The target was a WXG100 family type VII secretion target from Streptomyces.

Target sequence: MESELPDHMEELVDLQWAYDAAHDIVKRLQEELAGVEQWTDEQQVAWRDAWEDWREVGEPLEDMLEHYAETLGLDVDELRAQVEREAGHDPQPAGT

Starting antibody Fv, numbered sequentially along each chain: VH: EVQLQQSGAELVKAGASVKLSCPASGLSITFQYIHWVKQRPEQGLEWIGRIYAFRGITKFDPKFQGKATITADTSSNTAYLQLSSLTSEDTAVYYCARVKRRALAYWGQGTTLTVSS VL: DIQMTQSSSSFSVSLGDRVTITCKATEDLNFSLAWYQQKPGSAPRLLISGASSLQTGVPSRFSGSGSGKDYTLSITSLQTEDVATYYCQQYYSRIRTFGGGTKLEIK

A model of the two together, with the target as the first chain:
Amino acid sequence: MESELPDHMEELVDLQWAYDAAHDIVKRLQEELAGVEQWTDEQQVAWRDAWEDWREVGEPLEDMLEHYAETLGLDVDELRAQVEREAGHDPQPAGT
Amino acid sequence: EVQLQQSGAELVKAGASVKLSCPASGLSITFQYIHWVKQRPEQGLEWIGRIYAFRGITKFDPKFQGKATITADTSSNTAYLQLSSLTSEDTAVYYCARVKRRALAYWGQGTTLTVSS
Amino acid sequence: DIQMTQSSSSFSVSLGDRVTITCKATEDLNFSLAWYQQKPGSAPRLLISGASSLQTGVPSRFSGSGSGKDYTLSITSLQTEDVATYYCQQYYSRIRTFGGGTKLEIK
């Protein structure tokens, strides 16, 4: 209990980190497969599994963002931008 | 503080079913994946499956298809593991656990299930 | 399923030793690997996630490394409280699997 973030922000940032980690796996696989003319069955499974793992984190993240935006009376896009900044993303210009 | 407060022991007859509970405190399980892990006496850990509580979506190791059912009740902040057609092979400690950054960061103390003949 | 193999089921160790526990997967995990510590009568405790990320409150004498199919947990200067069973777990697949465990025992 040494976090300075509100509980909802801590939860959201944790999910955002998990989302970013899963996304990095997808991106690395995409780079590895970029020059491959015909994917093997193993490559197809790995790609599918990476995308499904990413979605598995993305759905809770989006659901939680929508939930807290509604219950706290916040703009969901502003809350998302806040969470992304706390997770270490570059600032986005559209949040104004 | 997040806590998963499982009961300590259950004794059930072979052939019956049991429903083990994983009440959580300190955080809502609504937007969480709750996982279940089995450990037979003097044996290693076996992942059973997990549930995403908000949507009720589950995933299981194929070895537990038909044996295990995982549910959640967000209003009571509790996840459940139901085991059917109990045999002596089901005698084990059952842990619930919650992920943080995809790893099982928070564990209940486990419920010891004993299946008697 | 991705199978996880820990090559030794137990090690005889002395206090102060450097201990290395290995974990091998049947498929490339791309760092989606965790290490857990379990003492008798207790639930497992997460030590390391992402192959090398040490969890808050875990002593710095623990470290994780590896890539691809091969991962290691290292303990420098073994302490009495480190005597336990250690499990790896892959979470690259949607169906998670644990290694068989490696128990540390004092000589």

All structures and binding outcomes here were computed rather than measured.

## Step 1: Light 91

Y to W at light position 91 was predicted to be strongly affinity-enhancing, and became the reference, the best design so far. The tyrosine had made no steady contact, and the tryptophan only grazed target W17. Heavy R102, however, gained packing against target W17 and a salt bridge to target D53, so the larger ring may have helped by positioning CDR-H3.

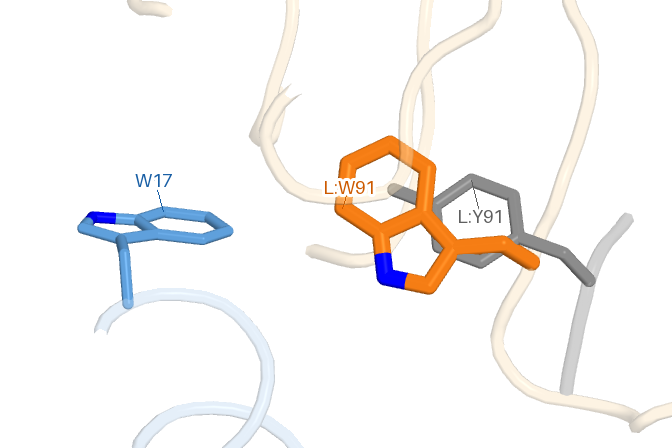
Y to W at light 91 beside target W17, with the old side chain gray, the new one orange and the target blue. Throughout, dashed lines are the polar contacts of just the one model drawn; the text counts only contacts that most of the models share.

## Step 2: Heavy 54, light 92

F to Y at heavy position 54, with Y to S at light position 92, was predicted to favor complex formation, and both were carried forward. Either ring at heavy 54 lay against target D63, while light 92 traded packing on target I25 for a glancing contact with D49. Heavy Y33 gained packing and heavy K59 a salt bridge at target E56, perhaps outweighing light R94's loss of target D49 and D53 and its approach to the like-charged R48.

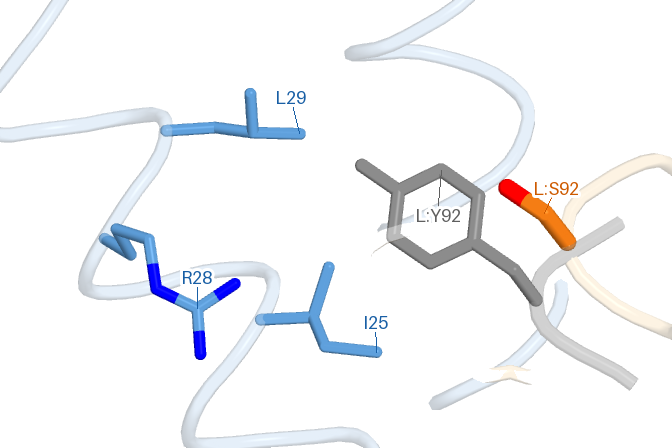
Y to S at light 92, with target I25, R28 and L29.

## Step 3: Heavy 28 and 50

S to G at heavy position 28 and R to V at heavy position 50 produced much weaker predicted binding. Position 28 had no steady contact either way. Valine could not replace the arginine's salt bridge to target E56, the likelier cause of the drop.

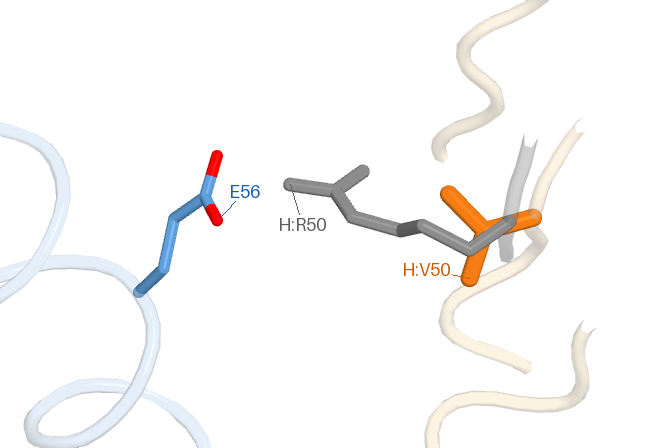
R to V at heavy 50, with target E56.

## Step 4: Heavy 31 and 50

Against the reference, F to G at heavy position 31 with R to K at heavy position 50 ranked lower for predicted binding. Glycine gave up the ring's packing against target D63, M64 and H67. The antibody docked differently, with the lysine pairing with target E59 and D63 instead of E56.

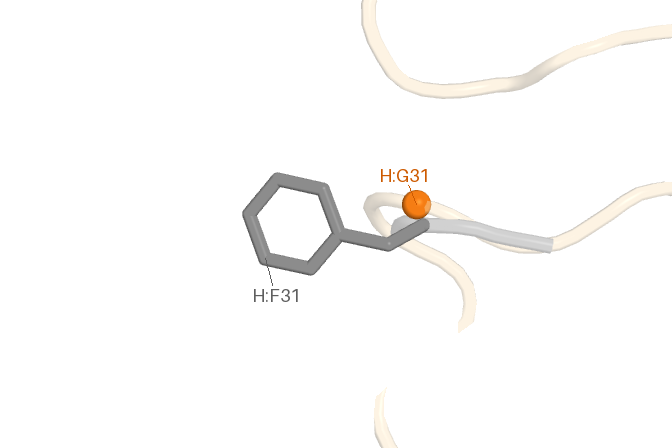
F to G at heavy 31, with the old binder laid onto the new pose and no target residue near enough to draw.

## Step 5: Heavy 31 and 101

F to M at heavy position 31 with R to L at heavy position 101 was computed to be strongly affinity-reducing. The phenylalanine had rested on target D63, M64 and H67, and the arginine on target W17 and D14, forming a salt bridge with the latter. The variant could not be placed reliably, plausibly because it lacked both ring and charge.

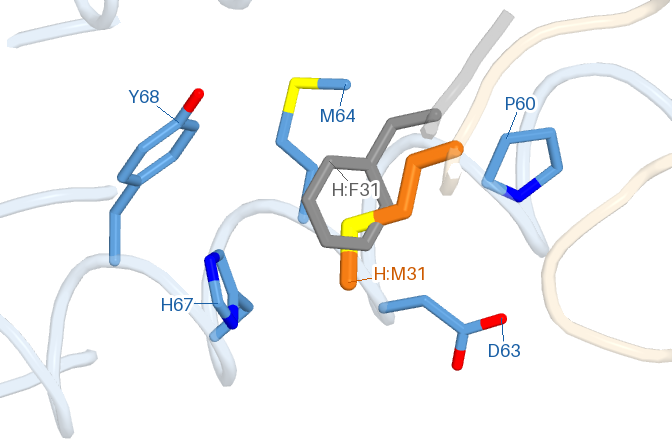
F to M at heavy 31, with target P60, D63, M64, H67 and Y68.

## Step 6: Heavy 98 and 100

R to K at heavy position 98 with K to R at heavy position 100 was predicted to favor complex formation greatly, and this became the reference. Position 98 went from brushing target E11 to forming a salt bridge with it, while position 100 eased away from target D14. Heavy R101 gained a backbone hydrogen bond to target D14 and a salt bridge to D90, and heavy R102 regained packing against target W17, lost in step 2. Net charge was unchanged, so the pair probably improved how the loop's charges were placed.

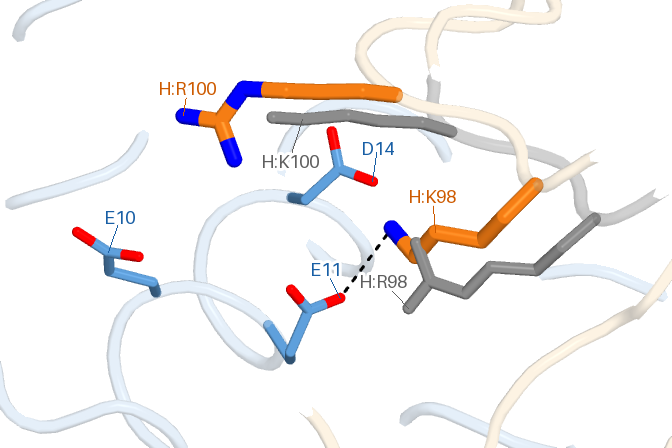
R to K at heavy 98 and K to R at heavy 100, with target E10, E11 and D14.

## Step 7: Heavy 31, light 27

F to H at heavy position 31 and E to N at light position 27 gave much weaker modelled binding. The antibody changed pose, and histidine kept none of the packing against target D63, M64, H67 and Y68. Asparagine removed a like charge near target E42, but any relief was apparently outweighed.

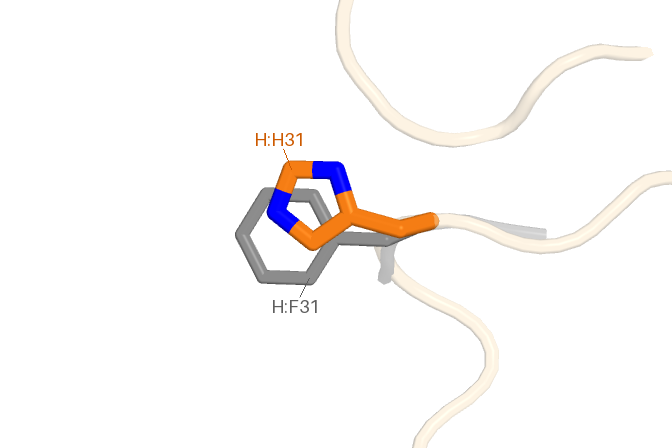
F to H at heavy 31, with the old binder overlaid on the new pose and no target residue close enough to show.

## Step 8: Heavy 102

R to K at heavy position 102 ranked far below the reference for predicted binding. Arginine had lain against target W17 and A18 while pairing with D53, whereas lysine yielded no dependable complex. Since the charge was retained, arginine's reach and flat guanidinium group probably mattered.

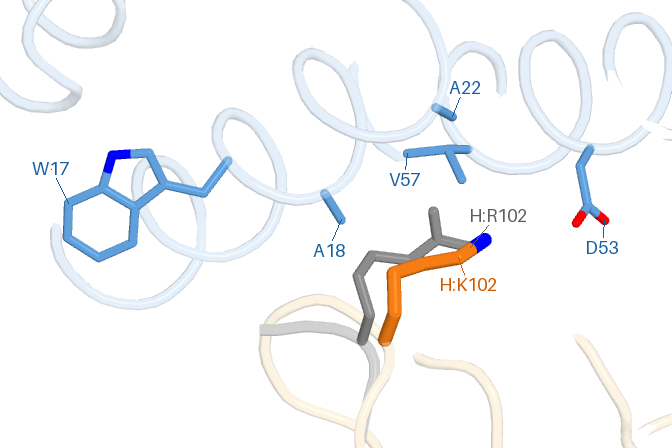
R to K at heavy 102, with target W17, A18, A22, D53 and V57.

## Step 9: Heavy 52, light 94

Y to A at heavy position 52 with R to Y at light position 94 was predicted to be sharply affinity-reducing. Heavy Y52 had covered target E59 and P60 and hydrogen-bonded to D63, while light R94 had merely sat near target R48. No convincing pose emerged, and losing the heavy tyrosine seemed the likelier reason.

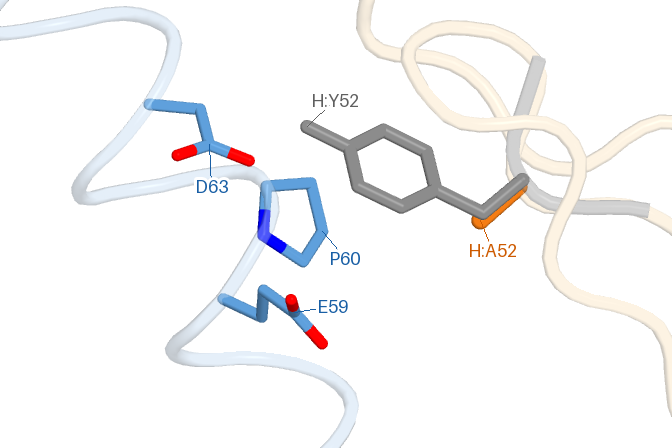
Y to A at heavy 52, laid onto the earlier pose, with target E59, P60 and D63.

## Step 10: Heavy 50

R to S at heavy position 50 was expected to disfavor complex formation strongly. The salt bridge to target E56 vanished, as did those from heavy K98 to target E11 and heavy R101 to target D90. New ones, including light R94 to target E56, did not compensate. This lone substitution supported the suspicion about heavy R50 in step 3.

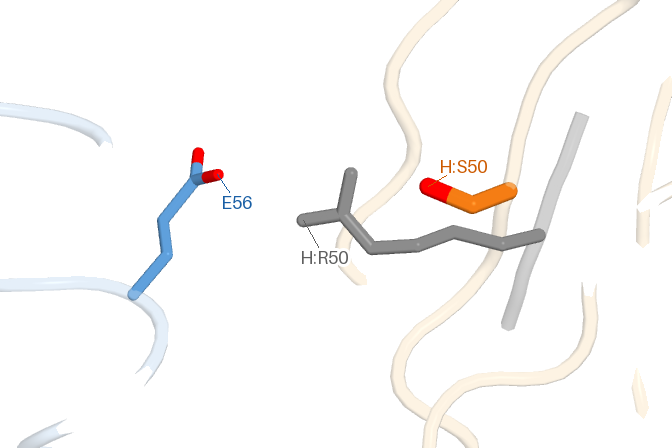
R to S at heavy 50, with target E56.

## Step 11: Light 30 and 53

N to T at light position 30 and S to R at light position 53 produced far weaker predicted binding. The asparagine had leaned on target I25, and the serine had just reached target P93. With the variant's placement uncertain, the contacts could not say which was responsible.

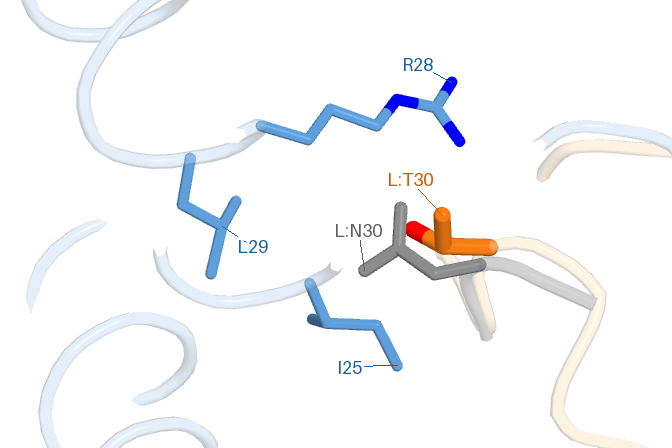
N to T at light 30, laid onto the earlier pose, with target I25, R28 and L29.

## Step 12: Light 30

On its own, N to T at light position 30 ranked far lower than the reference for predicted binding, again without a reliable pose. It was therefore enough to account for step 11. Threonine's branched side chain may have disturbed the loop beside target I25, though that contact hardly explained so large a loss.

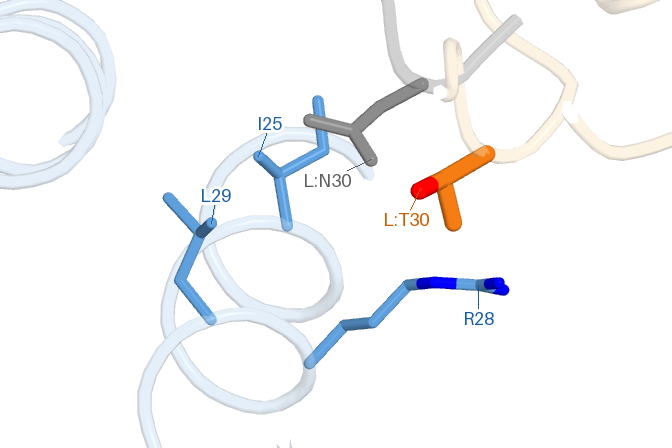
N to T at light 30, with target I25, R28 and L29.

## Step 13: Heavy 33 and 102

Y to V at heavy position 33 with R to F at heavy position 102 was modelled as strongly affinity-reducing. The tyrosine had hydrogen-bonded to the backbone of target E56 and rested on P60, and the arginine had paired with target D53 beside W17 and A18. Neither new side chain could supply those polar bonds, which may be why no trustworthy complex emerged.

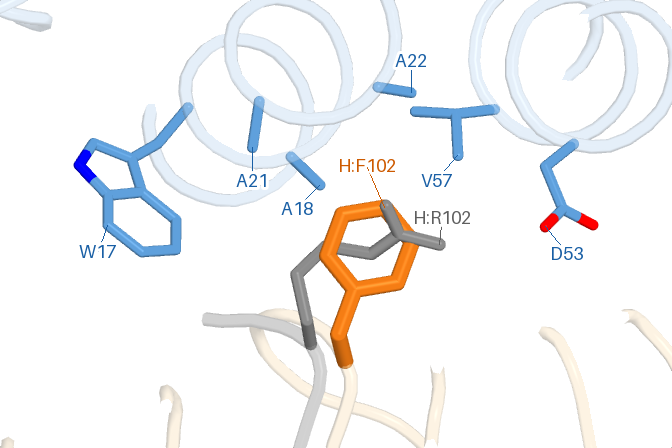
R to F at heavy 102, with target residues including W17, A18 and D53.

## Step 14: Heavy 55

R to S at heavy position 55 was predicted to disfavor complex formation markedly. Arginine had formed salt bridges to target E59 and D63, and the variant could not be docked with confidence. A short, neutral serine presumably left that acidic patch without its partner.

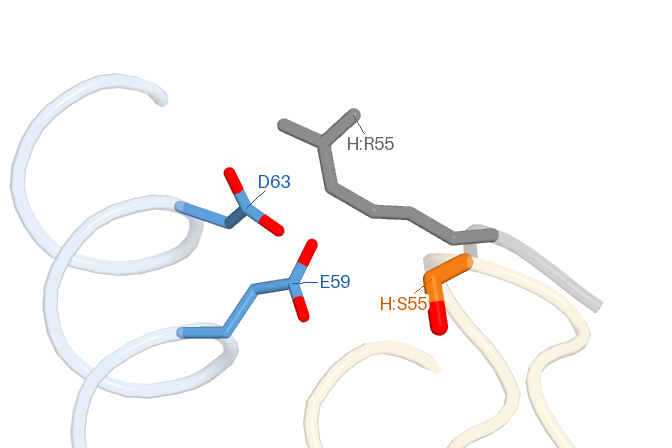
R to S at heavy 55, laid onto the earlier pose, with target E59 and D63.

## Step 15: Light 31 and 91

F to Q at light position 31 and W to Y at light position 91 led to much weaker computed binding and an uncertain pose. Light F31 had sat against target G95. Light W91 had no steady contact in the reference, yet its reversal undid step 1, so lost indirect support may have contributed.

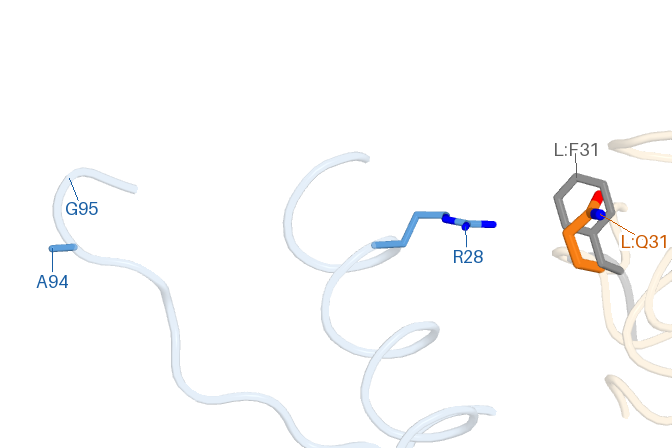
F to Q at light 31, with target R28, A94 and G95.

## Step 16: Heavy 31

Compared with the reference, F to M at heavy position 31 ranked far lower for predicted binding. Methionine held none of the contacts with target D63, M64, H67 and Y68, and the antibody sat differently. Hydrophobicity alone seemed insufficient where the flat phenyl ring had fitted.

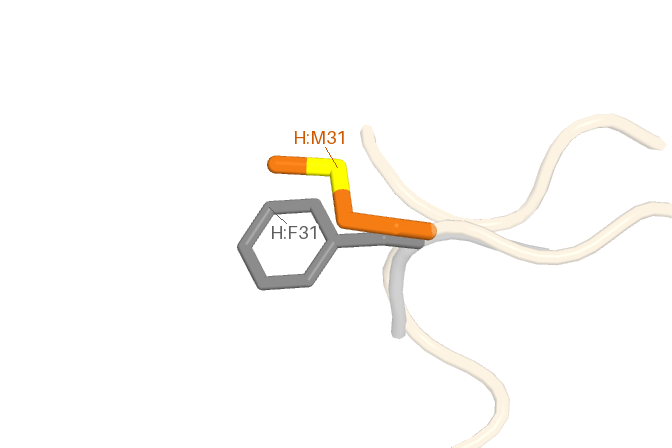
F to M at heavy 31, with the old binder laid onto the new pose and no target residue in drawing range.

## Step 17: Light 27 and 92

E to L at light position 27 with S to R at light position 92 was predicted to be roughly affinity-neutral, and was not kept. Leucine removed the like charge beside target E42, and position 92 went from grazing target D49 to lying against I25. Light R94 gained salt bridges to target E52 and E56 while heavy K59 lost its own to E56, so gains and losses may have cancelled.

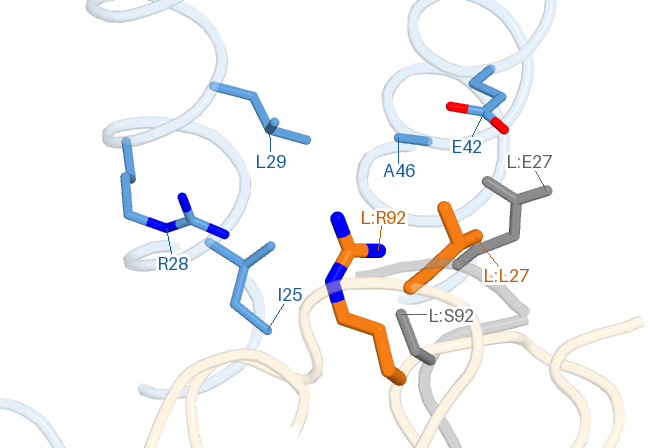
E to L at light 27 and S to R at light 92, with target I25, R28, L29, E42 and A46.

## Step 18: Heavy 31 and 99

F to M at heavy position 31 with V to L at heavy position 99 was computed to disfavor complex formation strongly. Methionine again lost the patch around target M64, and leucine lost valine's faint contact with target D14. The pose shifted, breaking salt bridges to target E11, E59 and D90. Given step 16, methionine alone could have explained the result.

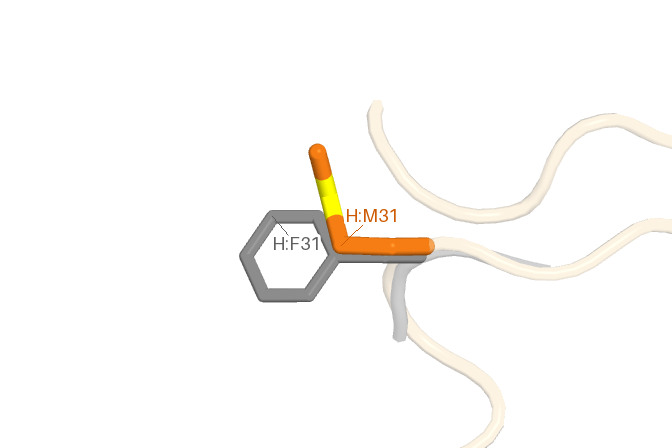
F to M at heavy 31, with the old binder superposed on the new pose and no target residue near enough to draw.

## What the predictions favor

The best design was that of step 6, far ahead of the start in predicted binding. It carried light W91 and S92 and heavy Y54, K98 and R100.

Final sequence: VH: EVQLQQSGAELVKAGASVKLSCPASGLSITFQYIHWVKQRPEQGLEWIGRIYAYRGITKFDPKFQGKATITADTSSNTAYLQLSSLTSEDTAVYYCAKVRRRALAYWGQGTTLTVSS VL: DIQMTQSSSSFSVSLGDRVTITCKATEDLNFSLAWYQQKPGSAPRLLISGASSLQTGVPSRFSGSGSGKDYTLSITSLQTEDVATYYCQQWSSRIRTFGGGTKLEIK

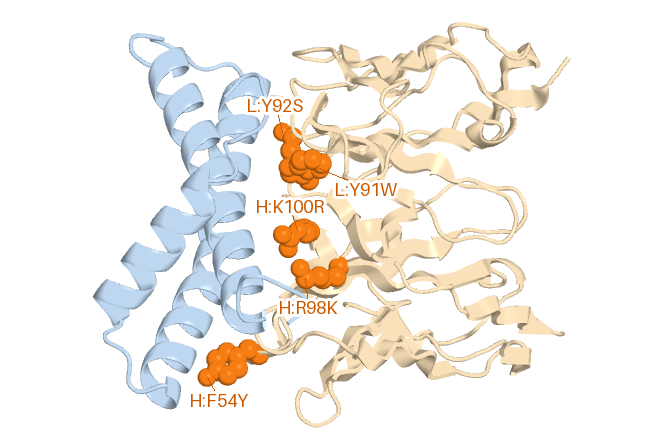
The whole final complex, with the target pale blue, the binder pale orange and side chains that differ from the start as orange spheres.

The predictions favored well-placed positive charges against this target's acidic helices, mostly from the heavy chain. Heavy R50 and K59 met target E56, heavy R55 met target E59 and D63, heavy K98 met target E11, heavy R101 met target D14 and D90, and heavy R102 met target D53. They also favored aromatic packing, with phenylalanine at heavy 31 against target M64, H67 and Y68, and probably hydrogen-bonding tyrosines at heavy 33 and 52 around target P60. On the light chain, they preferred asparagine at 30 and tryptophan at 91, the latter apparently as indirect support.

They argued against neutralizing heavy R50 or R55, and against assuming that similar side chains are interchangeable. Lysine at heavy 102, methionine at heavy 31 and threonine at light 30 each sufficed to weaken predicted binding greatly.